This is a nanobody campaign against a GIY-YIG nuclease family protein from Bacteroidota.

Target sequence: MPELFYIYVLESLSSNKRYVGMTIDINRRLKEHNAGKSKFTNAFKPWKIIYSETANSRKSARGREKYLKSAAGRRFLKNIFSLND
Starting nanobody, with residues numbered straight along the chain: QVQLQESGGGLVQAGGSLRLSCAASGGTSSIKTMGWFRQAPGKEREFVAASLVTTGATYYADSVRGRFTISRDNAKNTVYLEMNSLKPEDTAVYYCAAFNFYTAGVVPPELADFWGQGTQVTVSS

Predicted complex (target, then binder):
């Protein structure tokens, strides 16, 4: 069975900042962010997940991670979040 | 408080079809994704299908793709799972789940915000 890679977007509950990451274990990774175990995300904890997707390879997941960090990815997320408002 | 109520489980012969329903009530505006998981005896709860509330986009586990169809009735806050070409290996308790975030793929059960009580589906050979 191919290993699943999660690409996820968090939103800070304290600051409206967003963070894009990837992992093979999204539940553990979210707990790590909220426990302050990542230097870049500690300052804005707690975090909630607002989006996730999966990929079947590390290479594909990295590509999706870069996309979601780009202007095109931000438009994609805006469309999902704003559709039928 | 969001509540999820499943219905439609039962006993069916292999090759047969069954339709599950899950109605959401309470503070449903927080729900972004609804879906189905299943748990066979002695196994972990596994993802079956999900549907995004706003776009209607759907995602399936590989084991059910082409046989199961998830759909949603937005007016009733209800998600359905139409199961066709059922096999004995589909025998499980099926759980409705709701998520306060959007997903485009498989989601681990630990991230579900709300669960139904489950409905038994048994596929006889």
């Amino acid at each position: 069975m191919p290993e699943l890679f999660y690409i996820y977007v968090l939103e800070s509950l304290s600051s409206n900042k967003r963070y894009v990451g990837m992992t093979i274990d999204i539940n553990r990774r979210l707990k790590e962010h909220n426990a302050g175990k990542s230097k870049f995300t500690n300052a804005f904890k707690p975090w909630k997940i607002i989006y996730s997707e999966t990929a079947n390879s590390r290479k594909s997941a990295r590509g999706r991670e870069k996309y979601l960090k780009s202007a095109a990815g931000r438009r994609f997320l805006k469309n999902i979040f704003s559709l039928n408002d | 408080q969001v509540q999820l109520q499943e219905s439609g489980g039962g006993l069916v012969q292999a090759g047969g079809s069954l339709r599950l329903s899950c109605a959401a009530s309470g503070g449903t505006s927080s729900i972004k994704t609804m879906g189905w998981f299943r748990q066979a005896p002695g196994k972990e709860r596994e993802f079956v299908a999900a549907s995004l509330v706003t776009t209607g986009a759907t995602y399936y586990a590989d084991s059910v793709r082409g046989r199961f169809t998830i759909s949603r009735d937005n007016a009733k806050n209800t998600v359905y799972l139409e199961m066709n070409s059922l096999k004995p290996e589909d025998t499980a308790v099926y759980y409705c789940a709701a998520f306060n975030f959007y997903t485009a793929g498989v989601v681990p059960p630990e991230l579900a915000d709300f669960w139904g009580q489950g409905t038994q589906v048994t596929v006889s050979s």

Every structure here is a computed model, and every verdict on binding comes from interface scores calculated on such models, not from a measurement.

According to the prediction, T103S/V106I makes the binder better at holding the target. Both positions lie in CDR3. T103 hydrogen-bonds through its side chain to the target's S52, reaching both its side chain and its backbone; S103 keeps only the side-chain bond. V106 rests against the target's L4, and I106 does too, while its backbone gains a hydrogen bond to the target's T54. T55 in CDR2 loses its contact with the target's L83. The larger greasy side chain at 106 may suit L4, but the pair was tested together, so neither swap can claim the gain. S103 and I106 enter the working design.

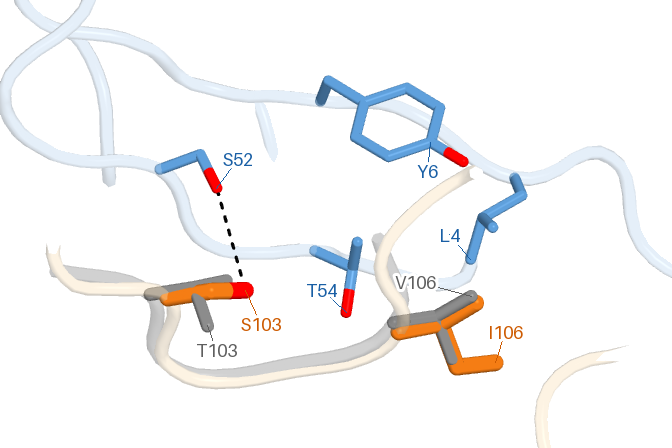
T103S and V106I in CDR3, with the new side chains in orange, the old ones in gray and the target's L4, Y6, S52 and T54 in blue. Only one of the repeated predictions is pictured each time, with dashes for its possible hydrogen bonds; the text counts only contacts that most of the models share.

The L111R form of the binder is predicted to grip the target less tightly. L111, near the end of CDR3, sits against the target's I26. R111 still touches I26 and adds the neighboring N27, so the number of neighbors is not what it lacks. A likely reason is charge: arginine must give up water to lie against a greasy isoleucine, and leucine pays no such price. The working design keeps L111.

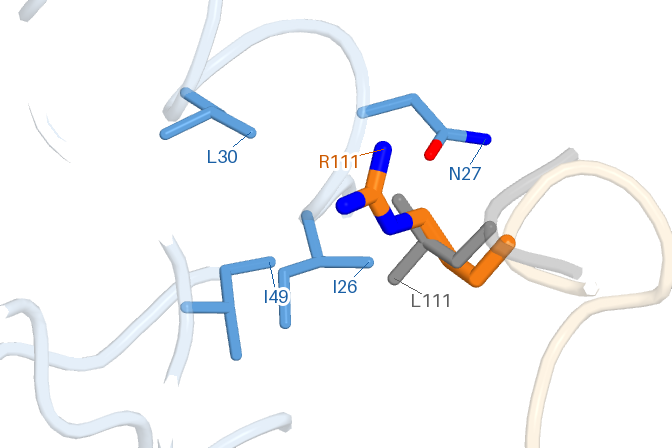
L111R beside the target's I26, N27, L30 and I49.

If Y102F were made, binding of this binder to the target would probably be untouched. Y102, in the middle of CDR3, pairs backbone to backbone with the target's I50 and S52, and its ring lies against I80, F81 and N84. F102 keeps all of this and also meets Y51. The swap removes only a hydroxyl, which made no hydrogen bond to the target in the model, so its loss plausibly costs little. Y102 stays.

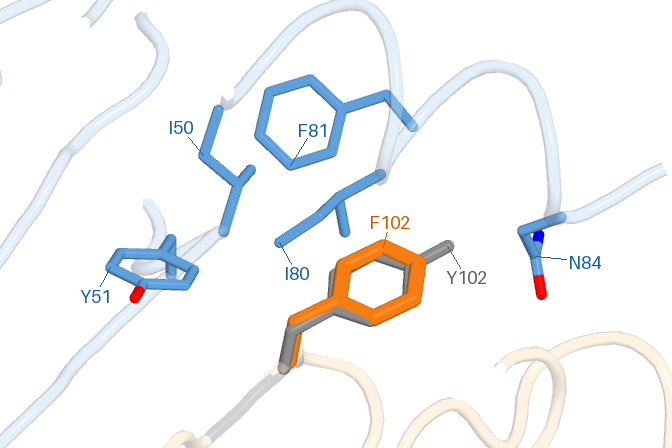
Y102F among the target's I50, Y51, I80, F81 and N84.

According to the prediction, I106K makes the binder no better or worse at holding the target. I106 touches the target's L4 and has a backbone hydrogen bond to T54. K106 keeps the first contact and loses the second. Lysine's long chain is mostly greasy below its charge, which may be why it can still lie along a leucine. The missing backbone bond does not show in the outcome. The working design retains I106.

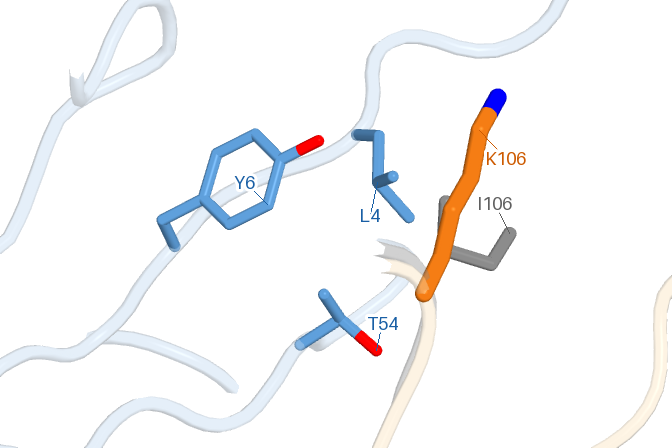
I106K near the target's L4, Y6 and T54.

The K32R/T54A/Y102I form of the binder is predicted to grip the target more tightly. In CDR1, R32 meets the target's N84 just as K32 did. In CDR2, A54 keeps T54's contacts with L83 and N84 and adds a backbone hydrogen bond to N84. In CDR3, I102 keeps the backbone pairing with I50 and S52, stays against I80 and F81, and trades N84 for Y51. T55 also reaches I80, and A104 reaches E53. A compact greasy side chain at 102 plausibly suits isoleucine and phenylalanine neighbors, though three swaps share the credit. All three are carried forward.

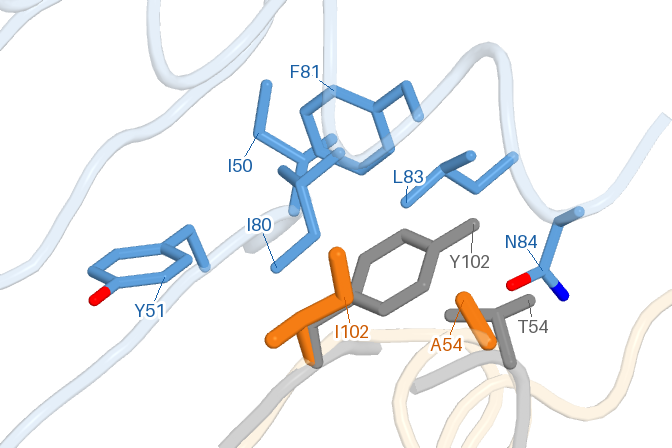
T54A and Y102I with the target's I50, Y51, I80, F81, L83 and N84.

If A104S were made, binding of this binder to the target would probably be compromised. A104 is a small CDR3 residue lying against the target's Y51 and E53, with its backbone paired to S52. S104 keeps the pairing and the contact with E53, and it now hydrogen-bonds to Y51. Elsewhere, T55 loses I80 and I106 loses its backbone bond to T54. The added hydroxyl has to shed water to fit here, and one new bond may not repay that. A104 remains.

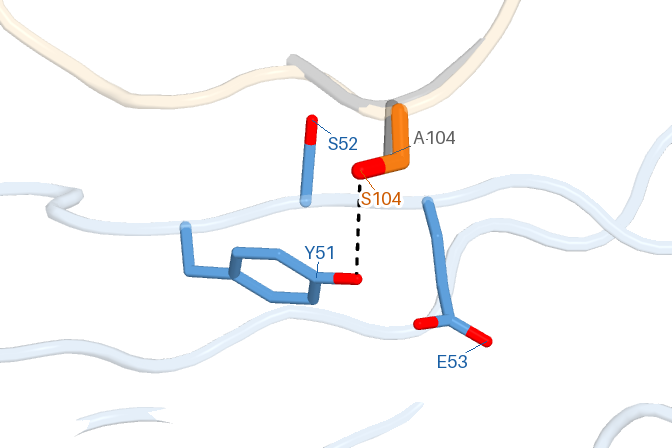
A104S facing the target's Y51, S52 and E53.

According to the prediction, L111Y makes the binder much worse at holding the target. On contacts alone this is a surprise. L111 touches only I26 of the target, whereas Y111 reaches I26, N27, L30 and I49 and hydrogen-bonds to N27 and to the backbone of I26. The one listed loss is the backbone bond from I106 to T54. The contacts do not explain so large a drop; perhaps the bulky ring is poorly accommodated. L111 stays in the working design.

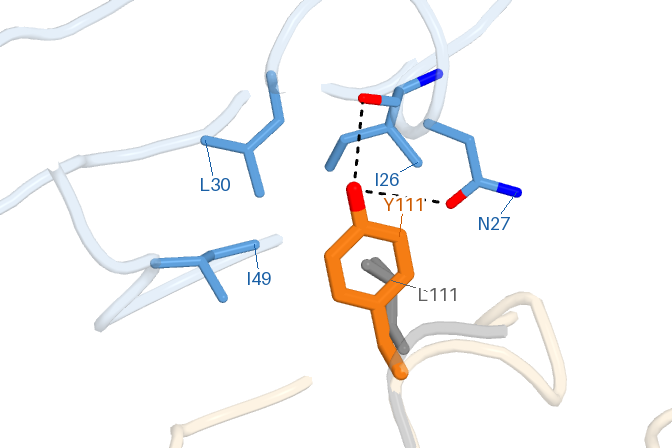
L111Y with the target's I26, N27, L30 and I49.

The L52V/L111E form of the binder is predicted to grip the target far less tightly. L52, in CDR2, only grazes the target's I80, and V52 loses even that. E111 touches I26 and N27 and hydrogen-bonds to the backbone of N27. Meanwhile T55 lets go of I80, I106 drops its bond to T54, and E110 drops one to N27. A negative charge set against I26 is a plausible part of the trouble, but the two swaps cannot be separated. Neither is kept.

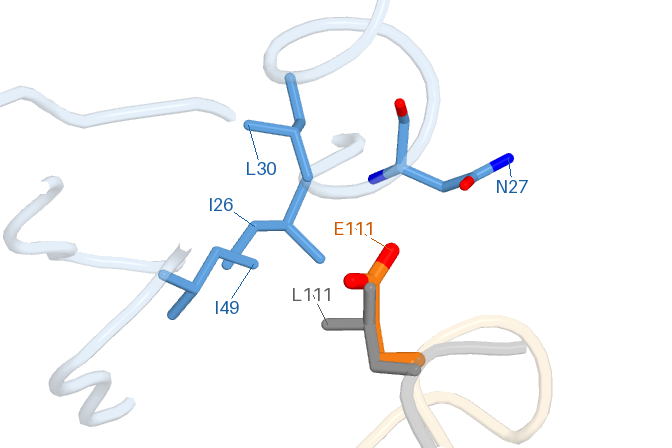
L111E next to the target's I26, N27, L30 and I49.

If S103L/G105H/P108I were made, binding of this binder to the target would probably be badly compromised. All three positions are in CDR3. S103 and G105 make only light contact with the target's S52 and T54, while P108 sits against Y6 and I26. The model of the variant is too uncertain to say where the new side chains go, so there are no contacts to compare. Adding bulk at three places in one loop may simply be too much for it. The working design is unchanged.

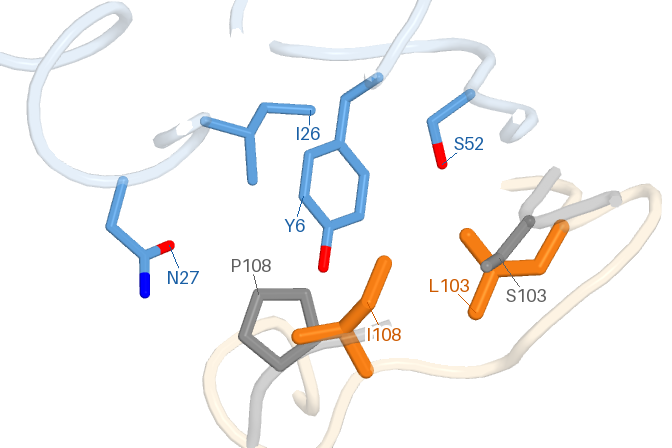
S103L and P108I near the target's Y6, I26, N27 and S52.

According to the prediction, A104V/P108V/L111F makes the binder much worse at holding the target. V104 keeps its neighbors Y51 and E53 and extends its backbone pairing from S52 to T54. F111 adds N27, L30 and I49 to I26. S103 gains a hydrogen bond to S52, and F101 gains Y51. The only listed loss is at 108, where valine touches Y6 but no longer I26. Contacts therefore do not account for the size of the drop, and with three swaps the cause stays open. None is adopted.

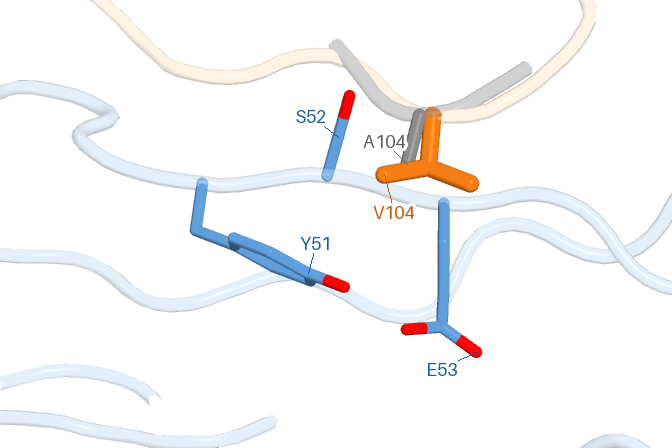
A104V by the target's Y51, S52 and E53.

The I31G/L111N form of the binder is predicted to grip the target far less tightly. I31, in CDR1, lies at the edge of the interface with a slight contact to the target's N84; L111 sits on I26. The variant's placement is not reliable enough to read new contacts from. Both swaps remove greasy surface, and asparagine puts a polar group where leucine met an isoleucine, which may contribute. I31 and L111 are retained.

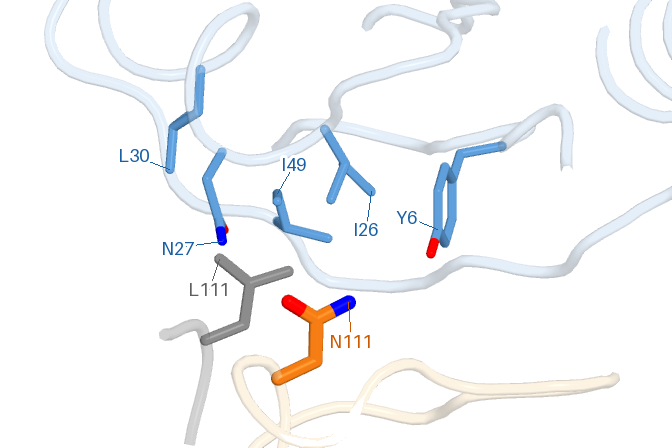
L111N with the target's Y6, I26, N27, L30 and I49.

If S103N/V107I were made, binding of this binder to the target would probably be compromised. N103 gains a hydrogen bond to the target's S52, where S103 had only a light touch. I107 loses the faint contact that V107 made with Y6. A bulkier side chain at either position may disturb the loop, but the listed contacts do not settle which swap matters. The working design keeps S103 and V107.

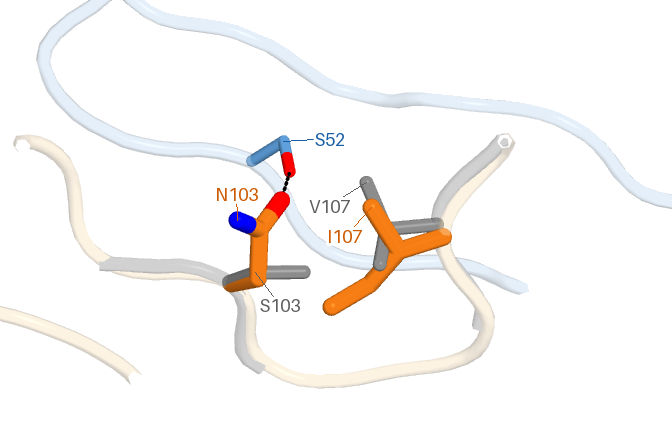
S103N and V107I, with the target's S52.

According to the prediction, L52A/I102E/S103D makes the binder much worse at holding the target. I102 is a central residue, lying against the target's Y51, I80 and F81 while its backbone pairs with I50 and S52. L52 and S103 are lighter contacts, to I80 and S52. No trustworthy placement emerges for the variant. The likeliest difficulty is the glutamate, which brings a negative charge to a largely greasy patch, although the other two swaps may share the blame. All three are dropped.

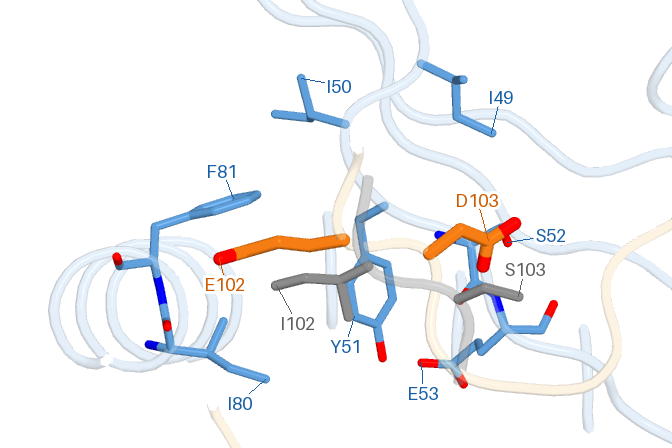
I102E and S103D laid onto the earlier design's pose, with the target's I49, I50, Y51, S52, E53, I80 and F81.

The V107P form of the binder is predicted to grip the target more tightly. Residue 107 itself hardly changes: valine and proline both just brush the target's Y6. The differences are around it. S103 now hydrogen-bonds to S52, the backbone of I106 bonds to Y6, and L111 reaches I49. In return, A104 loses E53 and E110 loses its hydrogen bond to N27. A more compact side chain at 107 may let the loop settle better, an indirect effect. As a single swap, V107P earns the credit itself, and P107 joins the working design.

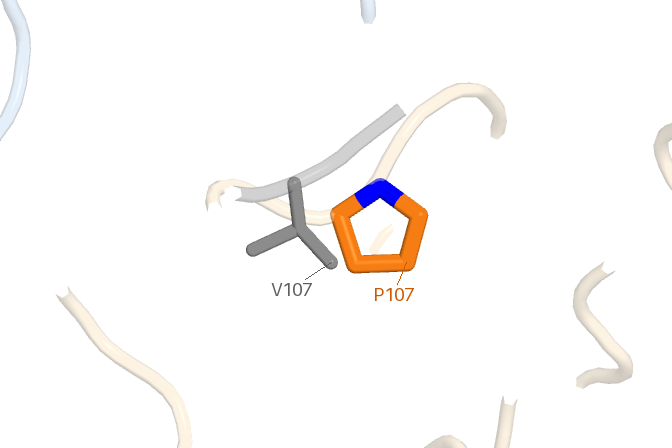
V107P in CDR3, where no target residue is close enough to be drawn.

If A54Y/A104S/P108W were made, binding of this binder to the target would probably be compromised. Y54 exchanges A54's contact with the target's L83 for one with N84. S104 keeps Y51 and regains E53, but its backbone pairs only with S52 and no longer with T54. W108 adds D25 and N27 to P108's partners Y6 and I26, while neighboring L111 loses N27 and I49. The large tryptophan may be crowding L111 out, though the three swaps are not separated. The working design stands.

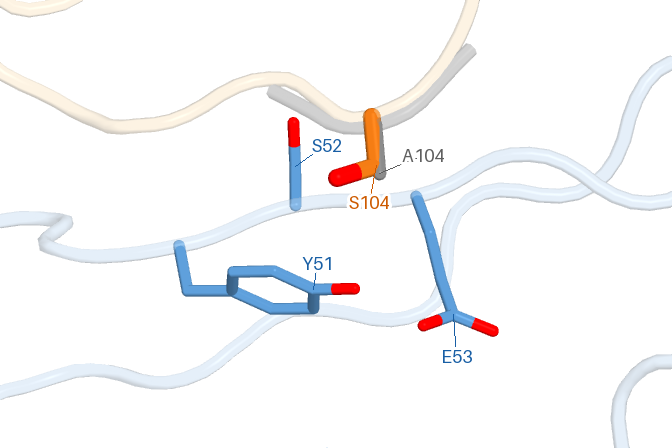
A104S with the target's Y51, S52 and E53.

According to the prediction, I102A/P108D makes the binder worse at holding the target. A102 keeps the backbone pairing with I50 and S52 but loses every side-chain contact, giving up Y51, I80 and F81. D108 still touches Y6 and I26, yet it places a negative charge near the target's own D25, where repulsion is expected. E110 regains its bond to N27, but S103 loses its bond to S52 and I106 its bond to Y6. Either swap could be responsible. I102 and P108 remain.

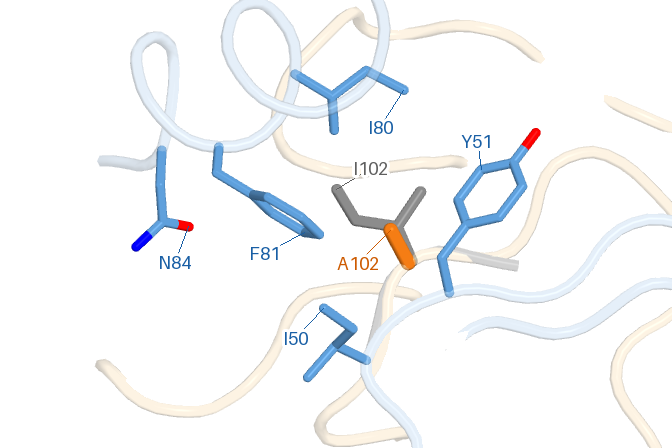
I102A among the target's I50, Y51, I80, F81 and N84.

The I102L/G105E/I106E form of the binder is predicted to grip the target far less tightly. L102 keeps the backbone pairing and its contacts with I80 and F81, losing only Y51. E105 gains a hydrogen bond to the backbone of T54. E106 still touches L4, but its backbone bonds to Y6 and T54 are gone; T55 also loses I80, and A104 loses Y51. Glutamate's short, charged side chain may suit L4 less than lysine's longer one, though the swaps came together. None is carried forward.

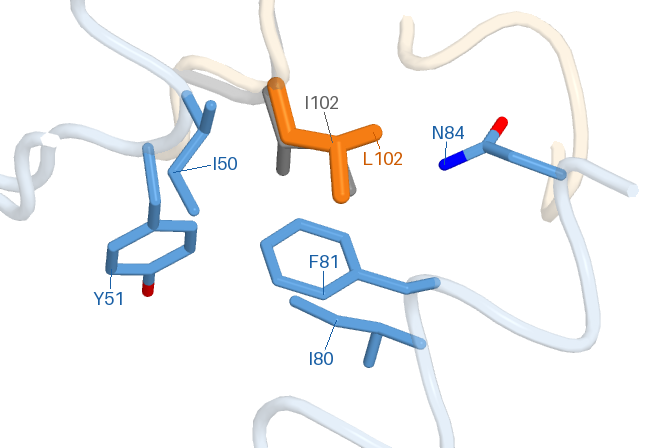
I102L with the target's I50, Y51, I80, F81 and N84.

If A54V were made, binding of this binder to the target would probably be untouched. A54 touches the target's L83, and V54 touches L83 and N84. Both side chains are small and greasy, so the extra contact at this edge of the interface seems to add little. A54 stays.

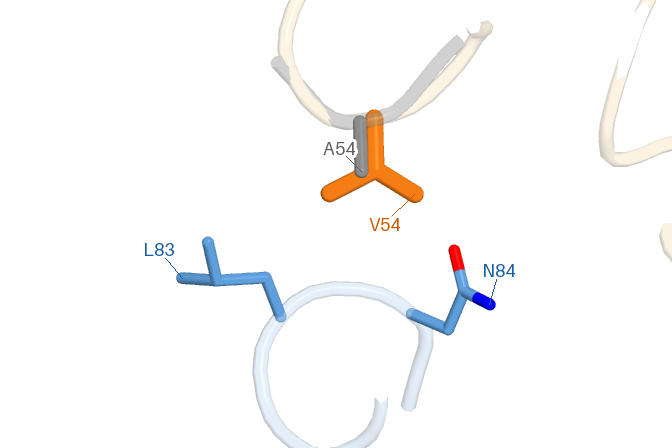
A54V beside the target's L83 and N84.

According to the prediction, P107A/P109S makes the binder no better or worse at holding the target. A107 brushes Y6 as P107 did, while S109 loses the faint contact P109 had with the same residue. A104 regains E53, and E110 regains its hydrogen bond to N27. Alanine is also compact, which may be why it serves at 107. The working design keeps both prolines.

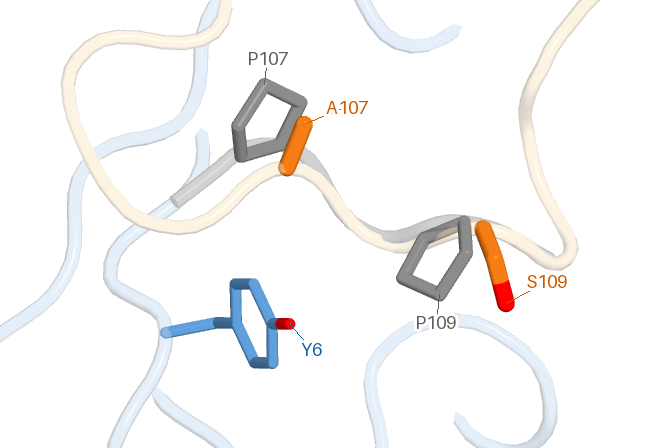
P107A and P109S near the target's Y6.

The best design overall is therefore the one reached with V107P. It carries K32R, T54A, Y102I, T103S, V106I and V107P, and its predicted binding is far better than that of the starting nanobody.

Final nanobody: QVQLQESGGGLVQAGGSLRLSCAASGGTSSIRTMGWFRQAPGKEREFVAASLVATGATYYADSVRGRFTISRDNAKNTVYLEMNSLKPEDTAVYYCAAFNFISAGIPPPELADFWGQGTQVTVSS

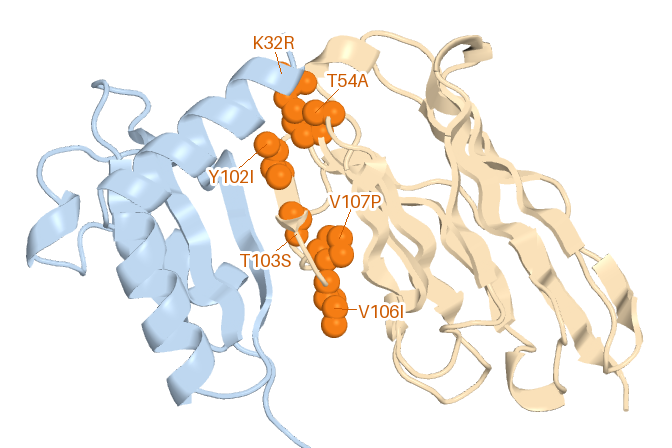
The whole final complex, with the target in pale blue, the binder in pale orange and the side chains that differ from the start as orange spheres.

What this target wants, as far as the predictions go, is a CDR3 that runs along its strand from I49 to T54 and fills the greasy places on either side. At 102 they favor a greasy side chain of some size against I80 and F81. Tyrosine and phenylalanine scored alike, isoleucine arrived in a winning trio, and alanine, leucine and glutamate appeared only in losing combinations. At 111 they favor leucine against I26: arginine and tyrosine each lost alone, and glutamate, phenylalanine and asparagine lost in company. More contacts did not rescue the larger rings.

At 104 the predictions favor small, nonpolar alanine, since serine lost by itself and valine lost in a combination. Serine suits 103, proline 108 and glycine 105, with less certainty, because every alternative to the working residue there was tested alongside other swaps. At 106, isoleucine against L4 is favored and lysine is tolerated, while glutamate is suspect. At 107, compact proline is the clearest single gain, and alanine looks acceptable. At 54, in CDR2, a small greasy residue is enough.

The things to avoid are acidic side chains against the greasy patches or near D25, added bulk in the tight parts of CDR3, and the assumption that one more hydrogen bond or contact must mean tighter predicted binding.